# Nanobody substitutions against RsfS

Our target was the ribosomal silencing factor RsfS from Planctomycetota.

Target sequence: MSSLERACLCARVCEQFKGQDIVVLDVTKITPLFDYFIITTANNQRQAHAIAEEIRVLMKQDHANRRNIEGKDSNWILGDYGDVVLHIFTDDARELYDLERLWGDAPQLDWQSHKPADSQ

Starting nanobody: QVQLQESGGGLVQPGGSLRLSCAASGFTFSYDIMSWVRQAPEKGLEWVSTITQDGSETYYKDSVKGRFTVSRDNAKNTLYLQMNSLKPEDAAQYYCARLDIWSIALFIYGSFLRGQGTQVTVSS

The two are predicted to dock like this:
Amino acid sequence: MSSLERACLCARVCEQFKGQDIVVLDVTKITPLFDYFIITTANNQRQAHAIAEEIRVLMKQDHANRRNIEGKDSNWILGDYGDVVLHIFTDDARELYDLERLWGDAPQLDWQSHKPADSQ
Amino acid sequence: QVQLQESGGGLVQPGGSLRLSCAASGFTFSYDIMSWVRQAPEKGLEWVSTITQDGSETYYKDSVKGRFTVSRDNAKNTLYLQMNSLKPEDAAQYYCARLDIWSIALFIYGSFLRGQGTQVTVSS
């Protein structure tokens, strides 16, 4: 499964669990470490953990097992799956850290036009 | 334990040059991809440049390509940023960071990874 397919799968899980403001950043031309960042906003800890856990299970099946990080405020969950990195923020943390500005040269992927498909 | 200390900033005229340094300690510097990140007043953090562990690959944000050169000296645990043809939009506090996603998270959340930075001011 390609990193693009994994990124789009992550974005759709965020959508299924009602994650807000879902953005996929293409960082392939900015850094050699990662291909895509998936960024979403969760309204509460329970929602954030549900998104993170579902994605962790899916990535484990693809042998991409990394741990989540939670800050002291539990306002940023980071899932490092190698070439795909998930970021789940509270609204305040998303505005404060503004990863979209940090990586402003990264194109935003139109993940909604990509369906989870057998063809790739 | 992990420490990153930036230096070399200052006041420069447009078109001028500065060389920033980042002294690293408390970790095996040569194992880490390193980045420069900057923050202008009233703005968030902005990625500037990345260099691989052995220095064989370098990456730059579009607005600094051709003007900035990142390098490293693993024997001295030091990261550098040569900034030429400086413009007013380059004025910012500059920070070095380890480009490991866990270290970036710690940089943003943890005060020990967010050193004081070094100020670059560009004015006529």
């Amino acid at each position: 499964m390609s990193s693009l397919e994994r990124a789009c799968l992550c974005a759709r899980v965020c959508e299924q669990f009602k994650g807000q403001d879902i953005v996929v950043l293409d960082v392939t031309k900015i850094t050699p470490l990662f291909d895509y960042f998936i960024i979403t906003t969760a309204n509460n800890q329970r929602q954030a953990h549900a998104i993170a856990e579902e994605i962790r299970v899916l990535m484990k099946q693809d042998h991409a097992n990394r741990r989540n990080i939670e800050g002291k405020d539990s306002n940023w969950i980071l899932g490092d799956y190698g070439d795909v990195v998930l970021h789940i923020f509270t609204d305040d943390a998303r505005e404060l850290y503004d990863l979209e500005r940090l990586w402003g040269d990264a194109p935003q992927l139109d993940w909604q036009s990509h369906k989870p498909a057998d063809s790739q | 334990q992990v420490q990153l200390q930036e230096s070399g900033g200052g006041l420069v005229q447009p078109g001028g040059s500065l060389r920033l340094s980042c002294a690293a300690s408390g970790f095996t510097f040569s194992y880490d991809i390193m980045s420069w990140v900057r923050q202008a007043p009233e703005k968030g953090l902005e990625w500037v440049s990345t260099i691989t562990q052995d220095g064989s690959e370098t990456y730059y944000k579009d607005s600094v390509k051709g003007r900035f050169t990142v390098s490293r000296d693993n024997a001295k645990n030091t990261l550098y940023l040569q900034m030429n043809s400086l413009k007013p939009e380059d004025a910012a506090q500059y920070y070095c960071a380890r480009l490991d996603i866990w270290s970036i998270a710690l940089f943003i959340y943890g005060s020990f990874l967010r050193g004081q930075g070094t100020q670059v001011t560009v004015s006529s």

Every structure and outcome here was predicted by computer, and none was measured at the bench.

## I33V and Y59M

Swapping in I to V at position 33 and Y to M at position 59, numbered sequentially along the nanobody, gave a stronger predicted binder. The start had no reliable pose. Now V33 in CDR1 lay against target P32 and L33, and M59 in CDR2 against target I30, T31 and P32. Either substitution may have improved the fit to this largely nonpolar loop. This became the running best.

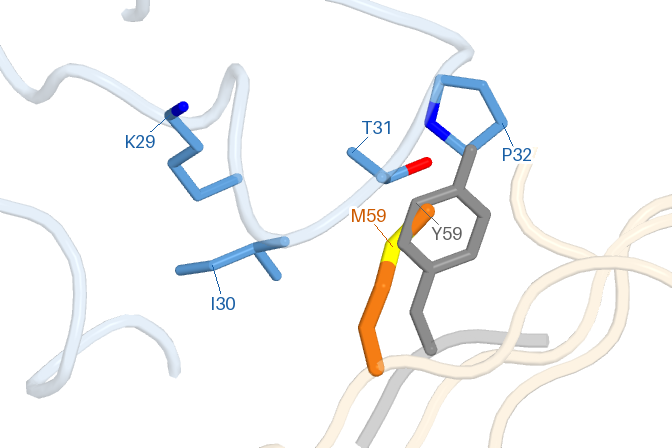
Y to M at position 59, with the old side chain gray, the new orange, and target K29, I30, T31 and P32 blue. Here and below, any dashes link polar atoms that lie close in one sampled model; the text goes by what most predictions agree on, which may be fewer bonds.

## T50S and I101L

Owing to T to S at position 50 and I to L at position 101, the modelled complex weakened sharply, leaving no dependable pose. Binder T50 had hydrogen-bonded to the backbone of target I30, while I101 in CDR3 had nestled against target F34, L78, D80 and V85. Both substitutions preserved the chemistry, so shape probably mattered.

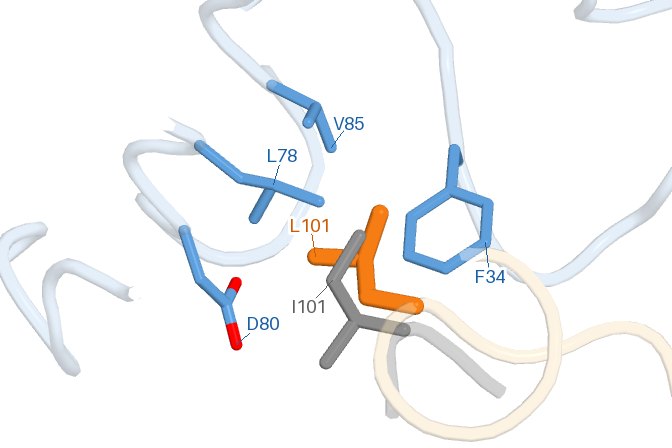
I to L at position 101, near target F34, L78, D80 and V85.

## V33N, D100S and Y109H

For V to N at position 33, D to S at position 100 and Y to H at position 109, predicted binding was much lower. Binder D100 had only grazed target L33 and F34, while Y109 had leaned on target W76 and Y97. The mutant could not be placed reliably; perhaps greater polarity at 33 or 109 spoiled the packing.

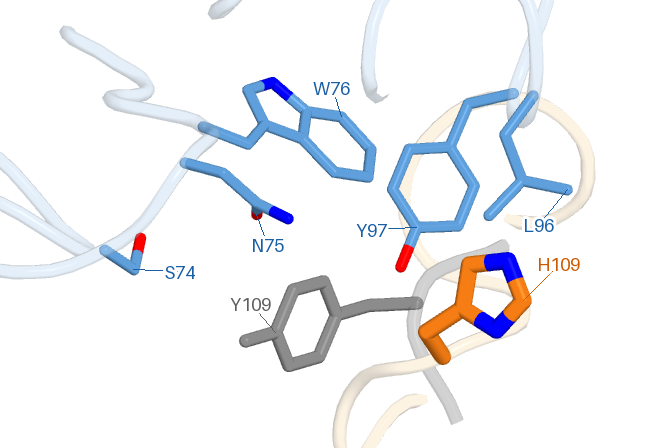
Y to H at position 109, overlaid on the earlier pose near target W76 and Y97.

## I108S and Y109R

With I to S at position 108 and Y to R at position 109, we ended up with a weaker predicted binder and an uncertain pose. Binder I108 had touched target W76, Y97 and L102, a hydrophobic patch that little serine would presumably cover poorly.

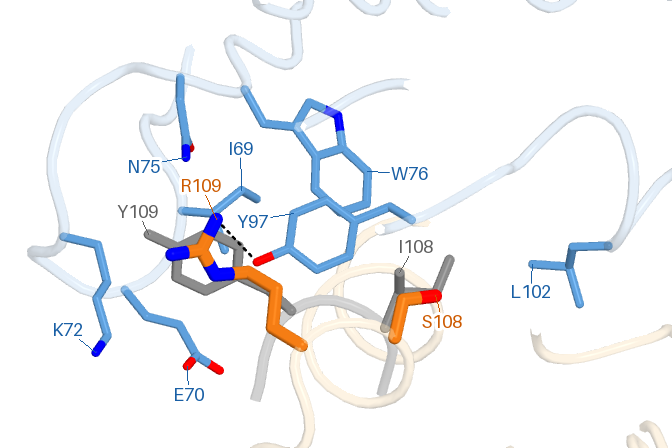
Substitutions to S108 and R109, near target E70, W76, Y97 and L102.

## D100A, I101M and I104T

The computed complex weakened with D to A at position 100, I to M at position 101 and I to T at position 104. Both isoleucines had contacted target F34. Flexible methionine and smaller, polar threonine may have supported that ring less well, though no clear pose emerged.

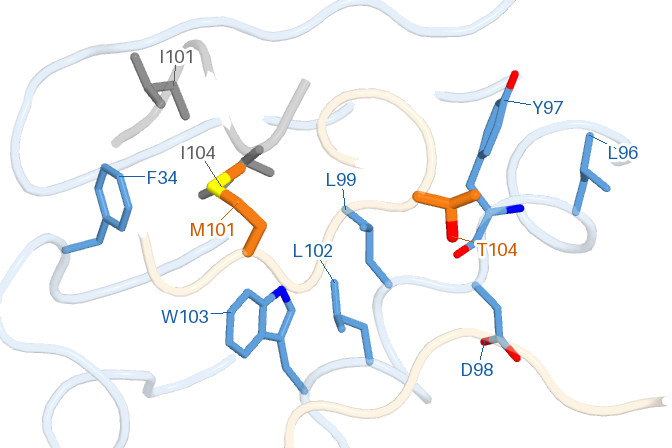
Substitutions to M101 and T104, overlaid on the earlier pose near target F34, L99 and W103.

## L99I and Y109W

For L to I at position 99 and Y to W at position 109, expected binding was far lower, with no settled pose. Binder L99 had rested on target W103. Branching nearer the backbone there, or a larger ring beside target W76, could have disturbed the fit.

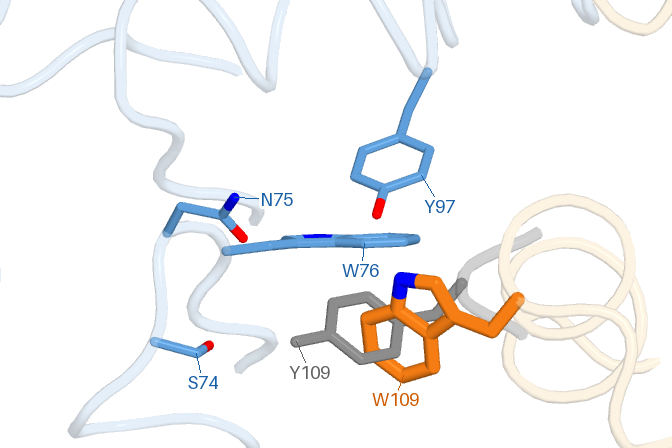
Y to W at position 109, overlaid on the earlier pose near target W76 and Y97.

## M59Y, D100F and Y109F

Introducing M to Y at position 59, D to F at position 100 and Y to F at position 109 made a much weaker predicted binder. This added bulk near target I30 through F34 and removed a hydroxyl from the ring beside target W76. Without a trustworthy pose, the cause stayed unclear.

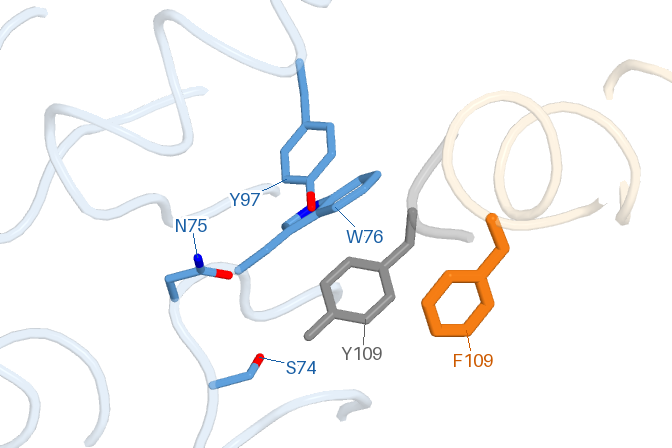
Y to F at position 109, overlaid on the earlier pose near target W76 and Y97.

## M59Y, I101F and I108S

Owing to M to Y at position 59, I to F at position 101 and I to S at position 108, the predicted complex weakened and its pose became uncertain. Crowding near target F34 or lost packing at target W76 might explain this, so we could not judge the tyrosine separately.

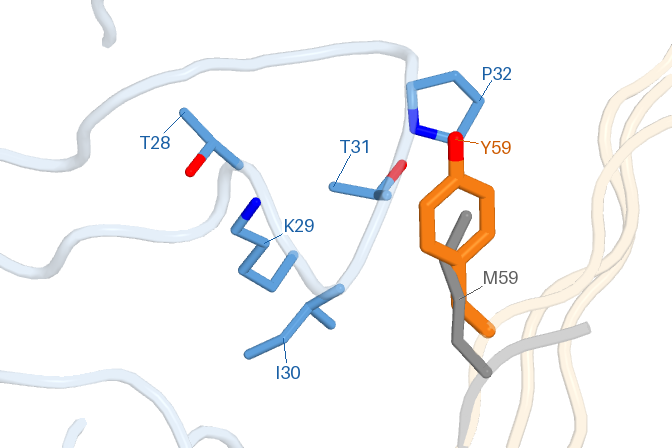
M to Y at position 59, beside target T28 through P32.

## L99F and Y109K

For L to F at position 99 and Y to K at position 109, predicted binding was much higher. Binder F99 kept target W103 and also reached I30, T31, L33 and F34. Binder K109 retained target W76 and Y97, added I69, and formed a salt bridge with E70. Lysine plausibly suited this spot by offering a hydrocarbon stem to the rings and a positive tip to the acid. Elsewhere, binder I101 gained target F37, and binder W102 gained target L78. We carried both substitutions forward as the running best.

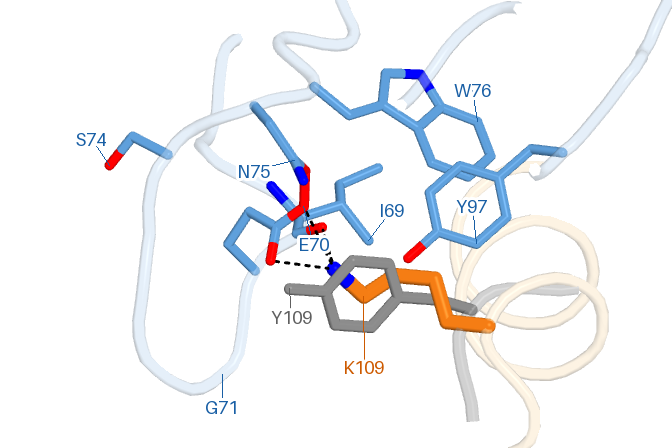
Y to K at position 109, near target I69, E70, W76 and Y97.

## M59Y, F99L and S111G

Swapping in M to Y at position 59, F to L at position 99 and S to G at position 111 gave a stronger predicted binder. Y59 covered target K29 through P32, as methionine had. L99 kept target T31, L33 and W103 but gave up I30 and F34. Neither residue at 111 touched the target steadily, yet binder V37 now reached target L102, and binder T50 reached target T31. Glycine might have let CDR3 settle differently, but its effect was not isolated. This became the running best.

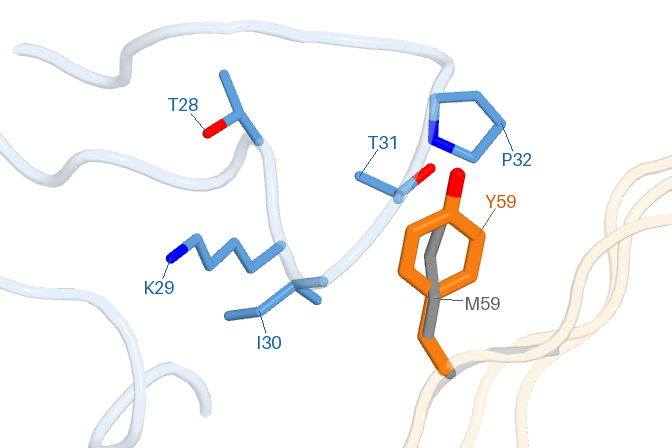
M to Y at position 59, beside target T28 through P32.

## W102G, A105I and I108S

The modelled complex weakened greatly with W to G at position 102, A to I at position 105 and I to S at position 108. Binder W102 had covered target I69 and L78, while A105 and I108 had both met target W76. No reliable pose remained, perhaps through lost hydrophobic surface or crowding at 105.

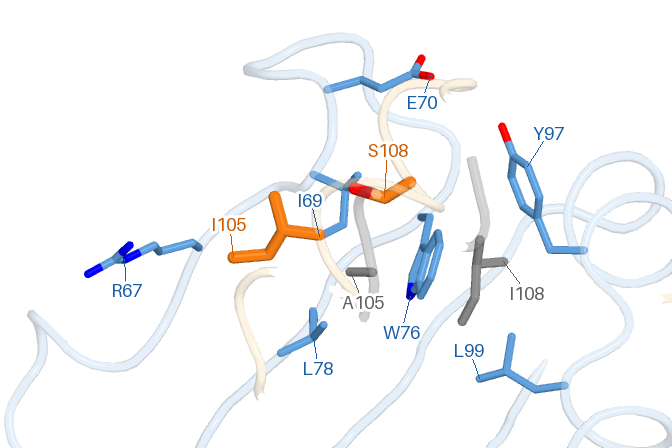
Substitutions to I105 and S108, overlaid on the earlier pose near target I69, W76 and Y97.

## W102G and K109P

For W to G at position 102 and K to P at position 109, computed binding was far lower. Neither new residue held a steady contact, so the bridge to target E70 vanished. Binder I101 lost target F37, and binder I108 lost target Y97 and L99, suggesting wider disruption of CDR3, although binder F107 picked up target L102.

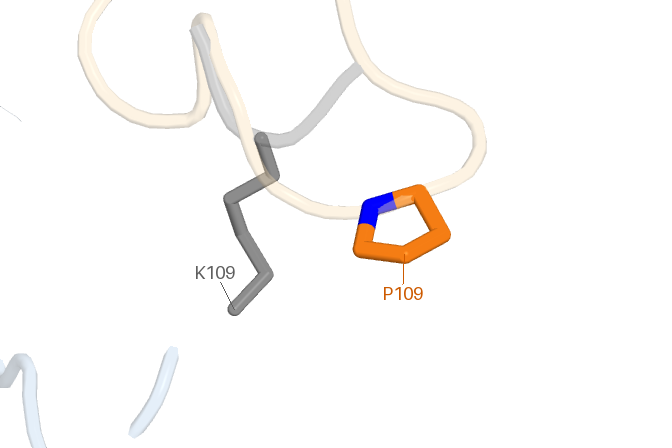
K to P at position 109, with the old binder overlaid on the new pose and no target residue close enough to draw.

## L99P, W102S and K109P

Putting in L to P at position 99, W to S at position 102 and K to P at position 109 left a much weaker predicted binder. P99 kept only target L33, S102 merely brushed the surface, and P109 made no lasting contact. The pose shifted, and binder T50 lost its hydrogen bond. The prolines may have distorted the loop.

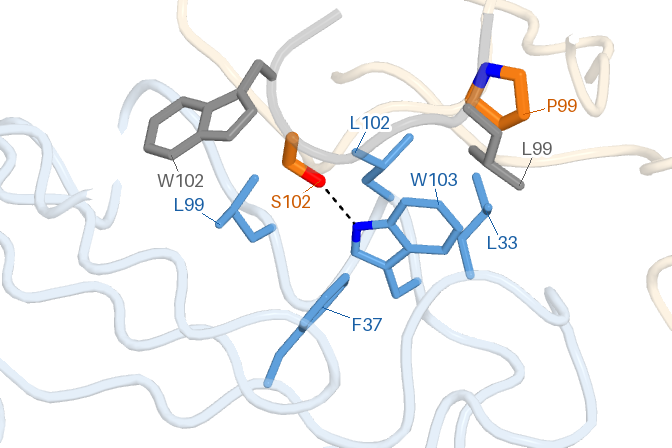
Substitutions to P99 and S102, with the old binder overlaid on the new pose near target L33, F37 and W103.

## V33M and K109Y

Owing to V to M at position 33 and K to Y at position 109, the predicted complex weakened severely, with no convincing pose. Tyrosine had fitted earlier but could not form the salt bridge with target E70, and methionine may have crowded target L33.

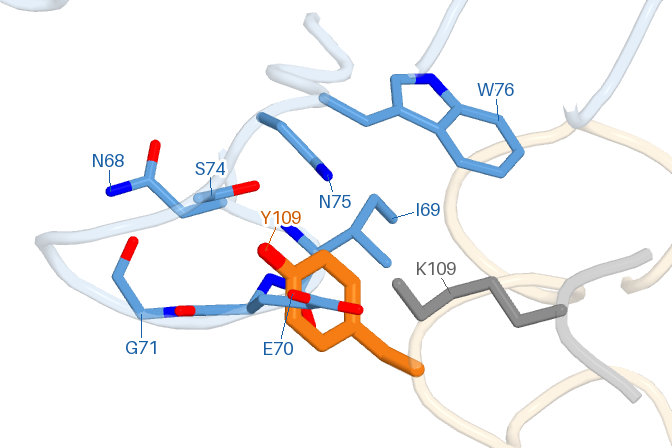
K to Y at position 109, overlaid on the earlier pose near target I69, E70 and W76.

## T50H and W102Q

For T to H at position 50 and W to Q at position 102, expected binding was much lower and the pose unresolved. Histidine may have broken the hydrogen bond to target I30, while glutamine offered less nonpolar surface for target I69 and L78.

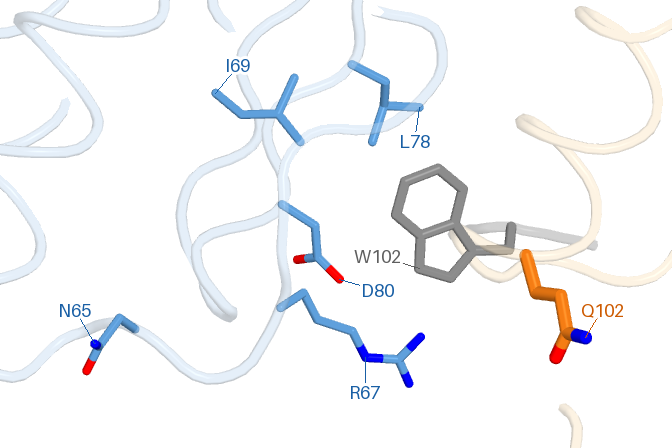
W to Q at position 102, near target R67, I69 and L78.

## D100W, I104W and K109N

Swapping in D to W at position 100, I to W at position 104 and K to N at position 109 gave a far weaker predicted binder without a firm pose. Binder I104 had rested against target W103. The tryptophans were possibly too bulky, and asparagine lacked lysine's reach and charge.

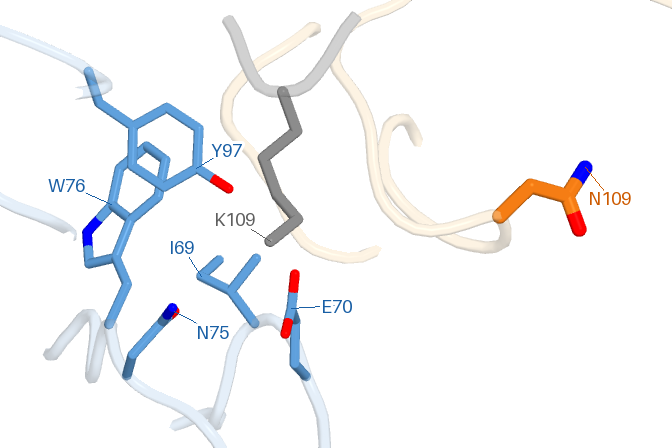
K to N at position 109, overlaid on the earlier pose near target E70, W76 and Y97.

## D100Y and I101H

With D to Y at position 100 and I to H at position 101, the modelled complex weakened sharply. Binder D100 had been peripheral, but I101 had sat among target F34, F37, L78, D80 and V85. Polar histidine probably suited that mostly greasy site poorly, though we had no secure pose to check.

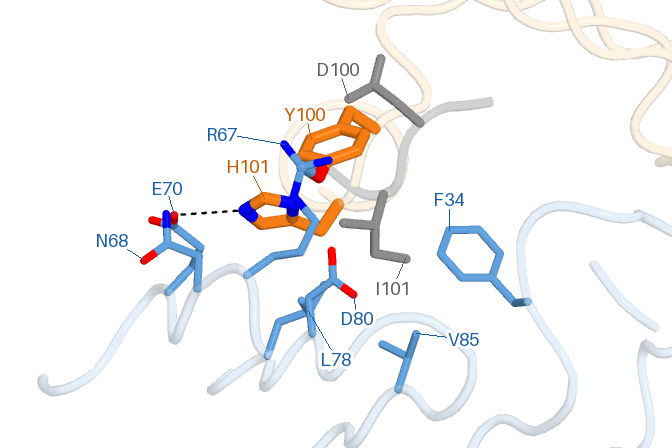
Substitutions to Y100 and H101, near target F34, L78, D80 and V85.

## What the predictions favored

The best overall was the tenth mutant, with a confidently modelled interface and far stronger predicted binding than the start. Its net substitutions were I to V at position 33, Y to K at position 109 and S to G at position 111.

Final sequence: QVQLQESGGGLVQPGGSLRLSCAASGFTFSYDVMSWVRQAPEKGLEWVSTITQDGSETYYKDSVKGRFTVSRDNAKNTLYLQMNSLKPEDAAQYYCARLDIWSIALFIKGGFLRGQGTQVTVSS

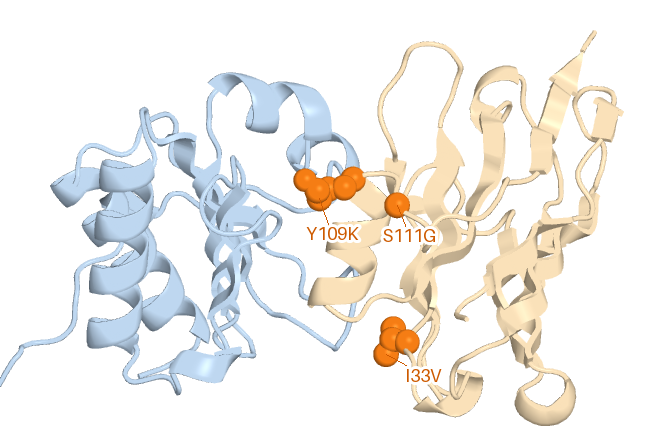
The final complex, with the target pale blue, the binder pale orange and side chains differing from the start as orange spheres.

So what did RsfS want? The predictions favored a hydrophobic CDR3: I101 against target F34 and L78, W102 against target I69, and I108 against target W76 and Y97. They accepted leucine or phenylalanine at 99 and favored designs with a long, positive lysine at 109, beside target E70.

Along the target loop from K29 to L33, they favored compact V33 and hydrogen-bonding T50, with tyrosine or methionine at 59. The unvaried framework also took part: binder L45 and W47 made backbone hydrogen bonds to target L102, and binder K61 paired with target D105.

Because substitutions always came in groups, individual blame remained an inference. Still, the predictions disfavored mutants that replaced I101, put small or polar residues at 102 or 108, added aromatic bulk at 100, or brought proline into CDR3.